The target was 8-oxo-dGTP diphosphatase from Bacteriovoracales.

Target sequence: MEISIVIPYRIEEDGIVLFGQKRQEDGPLDGKFEFPGGKIEDGESCEEAARREFLEEVGSELNKISLFTHLSFKYPDRSVFLYVYVTDYIESMNLIAQKISFENAQNEVEELNIPDANKTIIMRLVEHFLRESKYNE

Starting antibody Fv, with heavy (HC) and light (LC) chains each numbered sequentially: VH: QVQLVQSGAEVKKPGASVKVSCKASGYSFLYYNINWMRQAPGQGLEWMGWIDPLTGGTTYADKFQGRVTFTLDTSISTAYMELSRLRSDDTAVYYCARLPEDLPSPKSYWGQGTLVTVSS VL: DVVMTQSPLSLPVTLGQPASISCRSSQSVVRLDGYSLLHWYLQKPGQSPQLLIYLASRRASGVPDRFSGSGSGTDFTLKISRVEAEDVGVYYCMQDLRGLPTFGQGTKLEIK

In silico complex, binder last:
């Protein structure tokens, strides 16, 4: 199963702010923080899926997006492949902010009530931007 | 400063098992897969599988399915590979590694390797 | 499994001369985002492998610009514009499409 998501973000001196939505579904994940995205349809590129799902769920068209990472998850009955795009947050997106500090990121992420895949994505983003900060000084 | 440090060389008899450790430091252990590879003397690299430290999920290469087991001790940031029913053609250097997973600047970090010699 | 085939398997090169290594996959290694998931490693004598090229053509951090990668889909090439003594070792291509890595047989580069 192939999935695309888009993570709008903002860098602050002491952390990263990630933007998403409250999940709305019948089931145990209802109300949890999640990033806009969904299944890639037949004949569709992963970027096209990312843009389509973002427009459908958020109501905004995306300008520039960049592929940050690709993740695979192995479940007993299937493999899931996740294409993670990032973009600068703009206020017209009107999304819910989730700040993660660089200093305490691991504890903060561990305590979030979110799927394991999102914990991995967030931690990888934090470490990436922390390293970029060191190199750009 | 990312390091993967493996346990020392081992000599085993056919039919035995071996367990190789891989201690990680310098990064957030739970959020990056640990891959295992081996390299027989004078031969090329062969992927054995990976483990996800956050979920405990594993994928094994078909050749090793049923003979290899990956485990973790997350309290000491350590991964383990156990290979059972050893035969002489399992003689190889075994590596743990982080393979390129993230973009835009993927990194690859390898342990120093562990020689396992299987001889009667 | 995706089979990776390298040629040549042995590559004696005169110092300062160019070198070229071919890698062919048994099936396309193009991911849904259009990238070819083909990477090149160098294993110097007595060392662990180190990443040289990722996504077919991008140099890893700290890799000299005399190394270049090209190709897409199933046919890939690593080039060294001017071989130096420190380039001696075994070169491997690796694909990791769908999280299932496979390596080529290796190409041993030696100074003749």
């Amino acid at each position: 199963m192939e999935i695309s998501i888009v993570i709008p973000y903002r860098i602050e001196e002491d952390g990263i702010v990630l933007f998403g939505q409250k999940r709305q579904e019948d089931g145990p994940l209802d109300g949890k923080f999640e990033f806009p995205g969904g299944k890639i349809e037949d004949g569709e590129s992963c970027e096209e899926a990312a843009r389509r799902e973002f427009l459908e769920e958020v109501g905004s068209e995306l300008n520039k997006i960049s592929l940050f990472t690709h993740l695979s998850f192995k479940y007993p009955d299937r493999s899931v492949f996740l294409y993670v795009y990032v973009t600068d947050y703009i206020e017209s997106m009107n999304l819910i902010a989730q700040k993660i500090s660089f200093e305490n990121a691991q504890n903060e992420v561990e305590e979030l009530n979110i799927p394991d895949a999102n914990k991995t994505i967030i931690m990888r983003l934090v470490e990436h931007f922390l390293r970029e900060s060191k190199y750009n000084e | 400063q990312v390091q993967l440090v493996q346990s020392g060389a081992e000599v085993k008899k056919p039919g035995a098992s071996v367990k190789v450790s891989c201690k990680a430091s310098g990064y957030s252990f739970l959020y990056y897969n640990i891959n295992w590879m081996r390299q027989a003397p004078g031969q090329g690299l062969e992927w054995m599988g990976w483990i996800d430290p956050l979920t405990g999920g594993t994928t094994y290469a078909d050749k090793f399915q049923g003979r290899v087991t990956f485990t973790l001790d997350t309290s000491i940031s350590t991964a383990y590979m156990e290979l059972s029913r050893l035969r002489s053609d399992d003689t190889a250097v075994y590596y743990c590694a982080r393979l390129p997973e993230d973009l835009p600047s993927p990194k690859s970090y390898w342990g120093q390797g562990t020689l396992v010699t299987v001889s009667s | 499994d995706v089979v990776m085939t390298q040629s040549p398997l042995s590559l004696p090169v005169t110092l300062g001369q160019p070198a070229s290594i071919s890698c062919r996959s048994s099936q396309s290694v193009v991911r849904l985002d259009g990238y070819s998931l083909l990477h090149w490693y160098l294993q110097k004598p007595g060392q662990s492998p180190q990443l040289l090229i990722y996504l077919a053509s991008r140099r890893a951090s700290g890799v000299p610009d005399r190394f270049s990668g090209s190709g897409s889909g199933t046919d890939f090439t690593l080039k060294i514009s001017r071989v130096e003594a420190e380039d001696v070792g075994v070169y491997y291509c690796m694909q990791d499409l769908r999280g299932l890595p496979t390596f080529g047989q290796g190409t041993k580069l030696e100074i003749k």

All structures and outcomes here came from computation, and no affinity was measured.

The first step, HC N33E, was predicted to be tolerated, with no real gain. Asn33 in CDR-H1 had only grazed target Arg124, whereas the glutamate formed a salt bridge with it. However, HC Glu101 lost its own bridge to that arginine, so one charge pair apparently replaced another. The starting design remained the template.

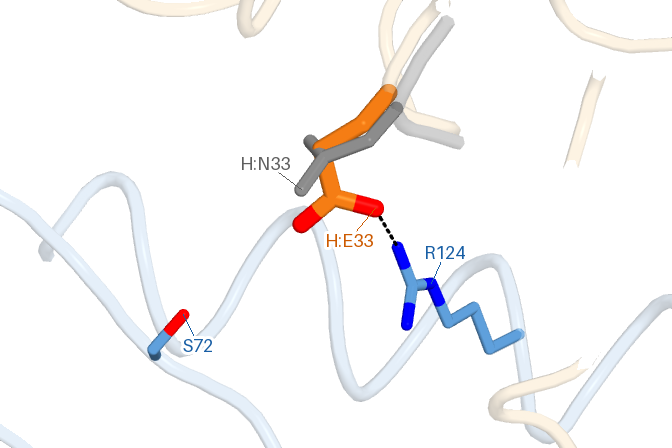
HC N33E near target Ser72 and Arg124, with the old side chain in gray, the new one in orange and target residues in blue. The close-ups each come from a single predicted structure, whose polar contacts are dashed; the text follows the consensus of the predictions, so the two can differ.

LC L32W gave a large predicted loss. This CDR-L1 leucine had rested against target Glu2 and Tyr83, and with tryptophan the complex could not be modelled reliably. The indole may have been too bulky for the site.

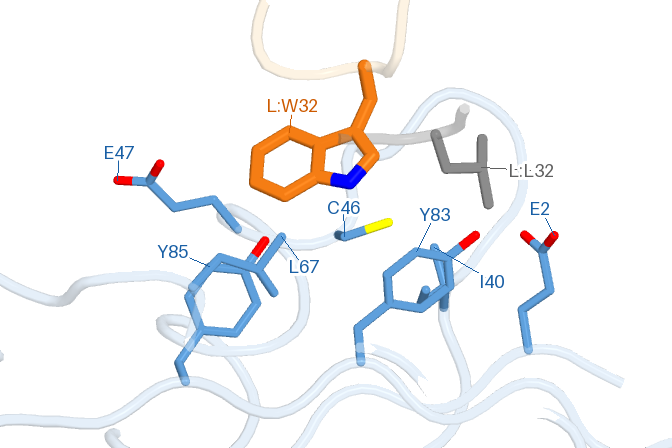
LC L32W among target residues including Glu2, Cys46 and Tyr83.

With LC L32K, predicted affinity decreased sharply, again without a dependable pose. Lysine might have paired with target Glu2, but nothing supported that. Since both an aromatic and a flexible cation fared badly, leucine's compact, nonpolar shape probably mattered.

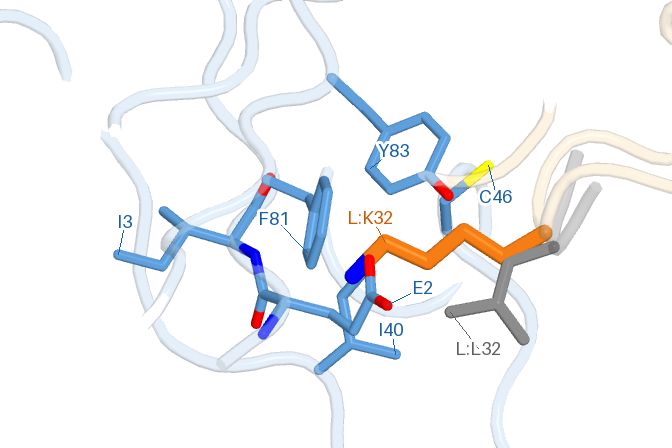
LC L32K laid onto the template's pose, near target Glu2, Phe81 and Tyr83.

Combining HC L30T/E101Q with LC D33E was computed to be highly unfavorable. In the template, HC Leu30 in CDR-H1 had brushed target Glu110, HC Glu101 in CDR-H3 had bridged to target Arg124, and LC Asp33 in CDR-L1 had lain against target Leu67 and Tyr83. Neutralizing the glutamate was a plausible cause, but with three mutations and no trustworthy structure, none could be singled out.

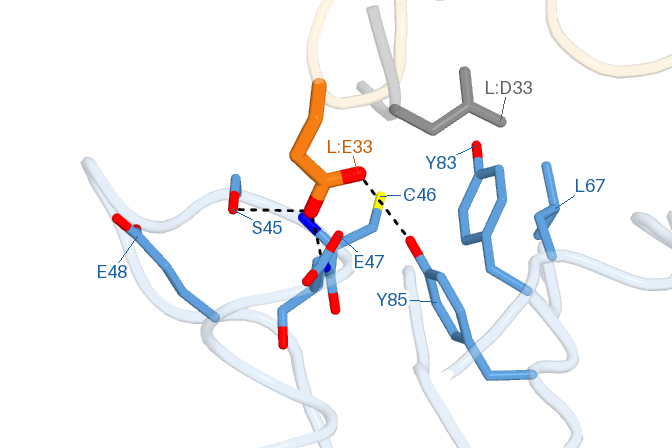
LC D33E with nearby target residues including Glu47, Leu67 and Tyr83.

HC T58Y left predicted affinity about level. Threonine and tyrosine both made only glancing contact with target Lys74 from CDR-H2, so the larger ring seemed to find nothing to engage. Elsewhere, HC Glu101 lost its packing against target Arg124 but kept the salt bridge. The mutation was not adopted.

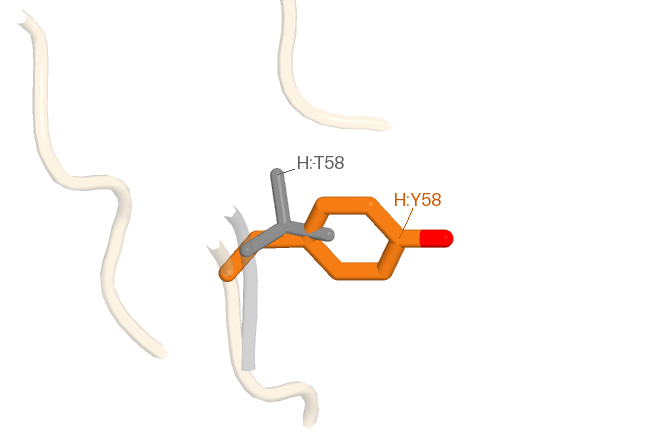
HC T58Y, with no target residue close enough to be drawn.

The next step, HC S105I, was predicted to be tolerated. The CDR-H3 serine had no consistent partner, and isoleucine only just reached target Glu132. A hydrophobic group has little to gain beside a carboxylate, and the template stayed as it was.

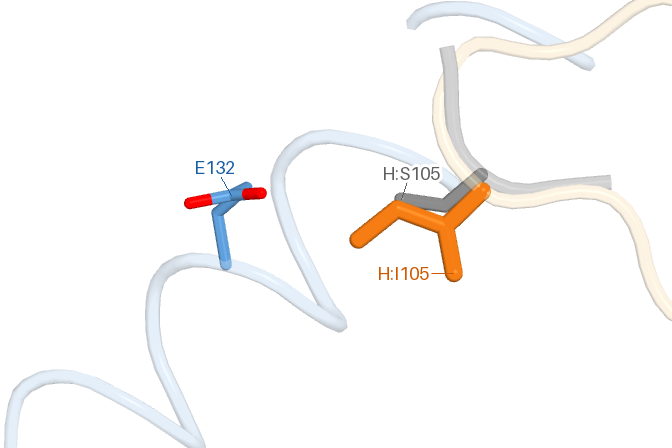
HC S105I beside target Glu132.

HC N33Y/L54V together with LC R98Y was predicted to be severely damaging. HC Asn33 had sat at the edge of target Arg124, and HC Leu54 in CDR-H2 had leaned on target Asp116. LC Arg98 in CDR-L3 had formed a salt bridge with target Glu2 while contacting target Phe81. The variant had no credible binding geometry, so the effects of added bulk, a shorter side chain and a lost charge could not be separated.

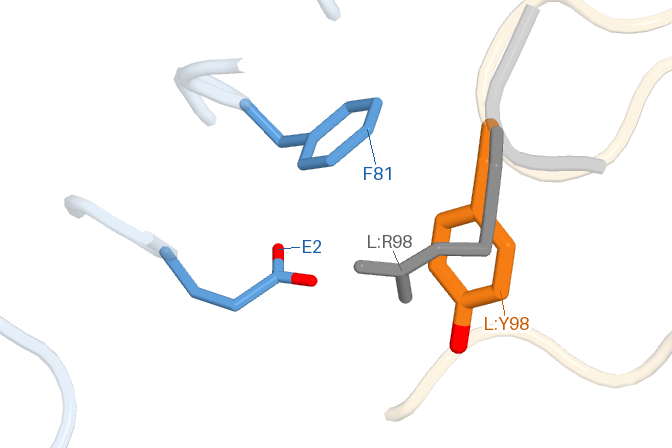
LC R98Y laid onto the template's pose, with target Glu2 and Phe81.

A large predicted loss followed HC L103P. The CDR-H3 leucine had made hydrophobic contact with Phe68 on a target strand, and the proline variant could not be placed with confidence. Proline has less reach, restricts the backbone and lacks an amide hydrogen, so it may have disturbed both the contact and the loop's shape.

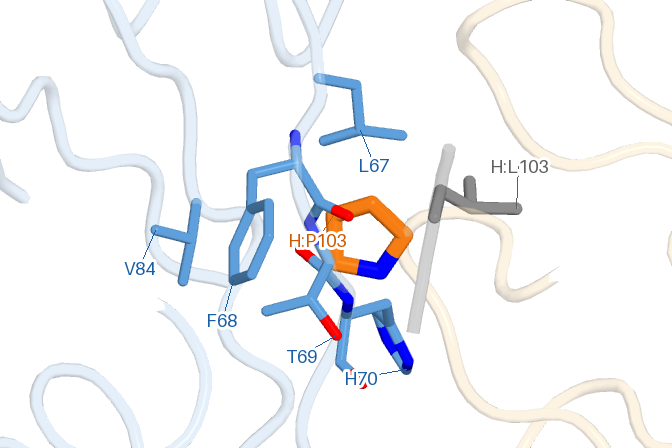
HC L103P laid onto the template's pose, near target Leu67, Phe68, Thr69 and His70.

HC N33E/D102Y with LC R31K produced a predicted gain and became the new template. HC Asp102 in CDR-H3 had scarcely met target Phe68 and Thr69. The tyrosine lay along target Leu67, Thr69 and His70, hydrogen bonded to His70, and made a backbone-to-backbone hydrogen bond with Phe68. A broad ring suits a strand like this because it can cover several neighboring residues while the main chains pair.

Meanwhile, LC Lys31 in CDR-L1 traded the arginine's packing against target His70 and Tyr83 for a salt bridge with target Glu2. HC Glu33 again took over target Arg124 from HC Glu101. LC Tyr35 gained contact with target Tyr85, and HC Pro104 came off target Phe68. Because HC N33E alone had been neutral, the gain presumably needed at least one of the other mutations, although neither was tested separately.

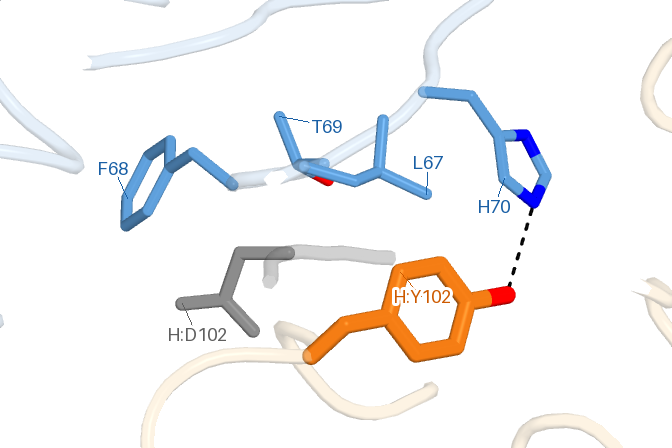
HC D102Y along target Leu67, Phe68, Thr69 and His70, with the old binder laid onto the new pose.

On this template, HC Y32K was computed to be strongly unfavorable. The CDR-H1 tyrosine had packed against target Arg124 and hydrogen bonded to target Glu127. Lysine still touched the arginine, but lost the hydrogen bond and brought two positive charges together. Repulsion and the missing bond probably both contributed.

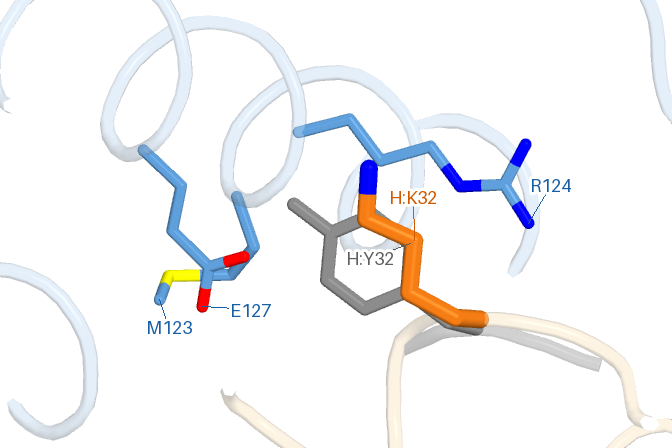
HC Y32K next to target Met123, Arg124 and Glu127.

HC S28G/R98Q plus LC D96E made essentially no difference to predicted affinity. In CDR-H1, Gly28 kept the backbone hydrogen bond to target Glu127 but lacked serine's additional bond. In CDR-H3, Gln98 removed a positive charge near target Arg131 and made no lasting contact. In CDR-L3, Glu96 preserved aspartate's hydrogen bond to target His70 and added packing. HC Glu101 also regained its bridge to target Arg124, while HC Tyr31 lost contact with target Lys119. These shifts may have cancelled out, and the mutations were not carried forward.

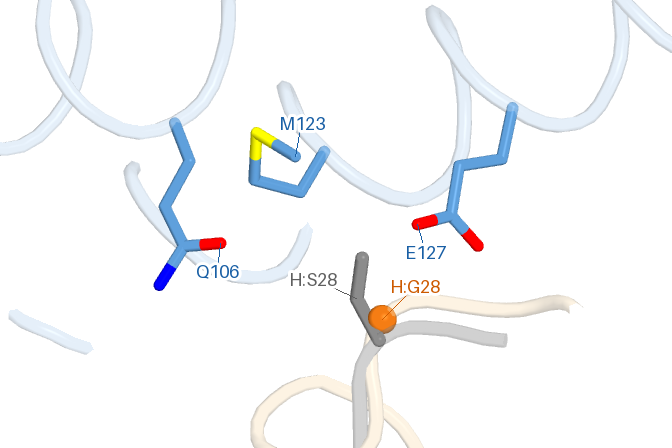
HC S28G with target Gln106, Met123 and Glu127.

Predicted affinity increased with HC E101D, which joined the template. Glu101 had been left with only a marginal contact to target Phe68. Aspartate, one methylene shorter, settled against target Phe68 and Thr69, hydrogen bonded to Thr69 and formed a salt bridge with target Arg124. The charge was unchanged, so the benefit likely came from fitting the carboxylate between the target's strand and helix. HC Arg98 also gained a salt bridge to target Glu127, while HC Ser28 lost a hydrogen bond to that residue.

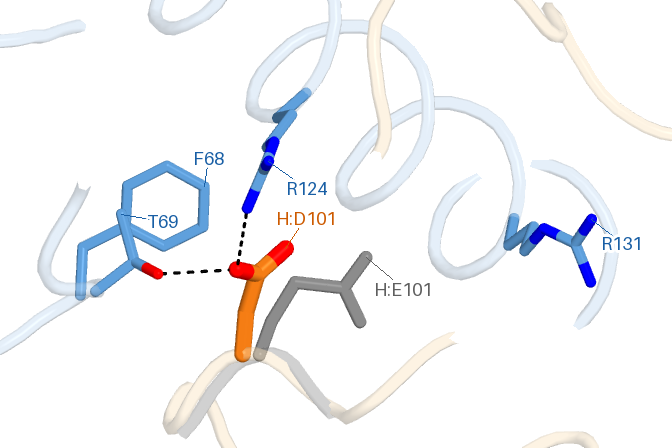
HC E101D with target Phe68, Thr69, Arg124 and Arg131.

HC R98I was predicted to be damaging. Isoleucine made no stable contact, so it gave up the salt bridge to target Glu127 while relieving the like-charge approach to target Arg131. HC Ser28 recovered hydrogen bonding to Glu127, but apparently not enough to compensate. In this template, the arginine's bridge seemed worth its awkward neighbor.

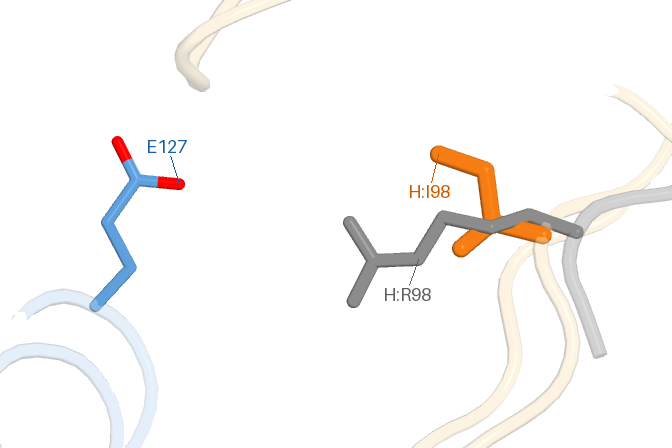
HC R98I beside target Glu127.

LC R98Q was computed to be neutral and was not kept. Glutamine stayed against target Phe81 but lost arginine's salt bridge to target Glu2 and its backbone hydrogen bond to target Ser72. Those polar contacts appeared dispensable here, perhaps because LC Lys31 also paired with Glu2.

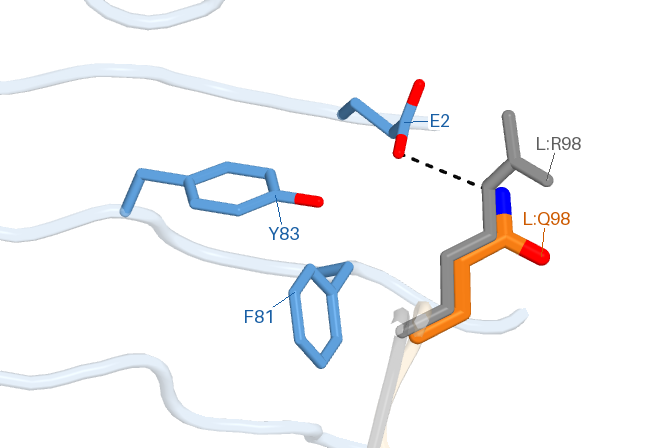
LC R98Q near target Glu2, Phe81 and Tyr83.

The best design overall carried HC N33E/E101D/D102Y and LC R31K. It showed a large predicted gain over the start, although its modelled interface was only moderately confident.

Final sequence: VH: QVQLVQSGAEVKKPGASVKVSCKASGYSFLYYEINWMRQAPGQGLEWMGWIDPLTGGTTYADKFQGRVTFTLDTSISTAYMELSRLRSDDTAVYYCARLPDYLPSPKSYWGQGTLVTVSS VL: DVVMTQSPLSLPVTLGQPASISCRSSQSVVKLDGYSLLHWYLQKPGQSPQLLIYLASRRASGVPDRFSGSGSGTDFTLKISRVEAEDVGVYYCMQDLRGLPTFGQGTKLEIK

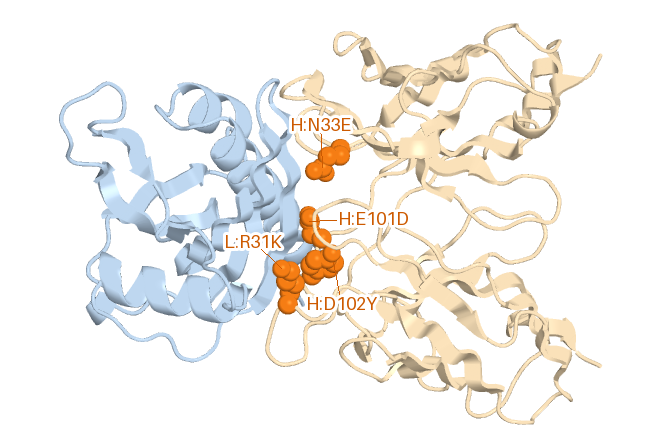
The whole final complex, with the target in pale blue, the binder in pale orange and side chains that differ from the start as orange spheres.

Taken together, the predictions favored a binder that engaged both the target strand from Leu67 to His70 and the target helix bearing Arg124 and Glu127. CDR-H3 covered the strand with a short acid at HC 101, a tyrosine at HC 102 and a leucine at HC 103. Of the retained mutations, only the aspartate had its benefit isolated. On the helix, the favored arrangement placed HC Glu33 and Asp101 against target Arg124, HC Arg98 against target Glu127, and HC Tyr32 across both, with HC Tyr31 packing alongside. On the light chain, it kept leucine at LC 32 and a positive charge near target Glu2.

The predictions argued against lysine at HC 32, proline at HC 103, tryptophan or lysine at LC 32, and swapping HC Arg98 for a hydrophobic residue once its salt bridge had formed. Extra bulk at the peripheral HC 58 and HC 105 brought no predicted benefit, and neither did a new salt bridge that merely displaced an existing one.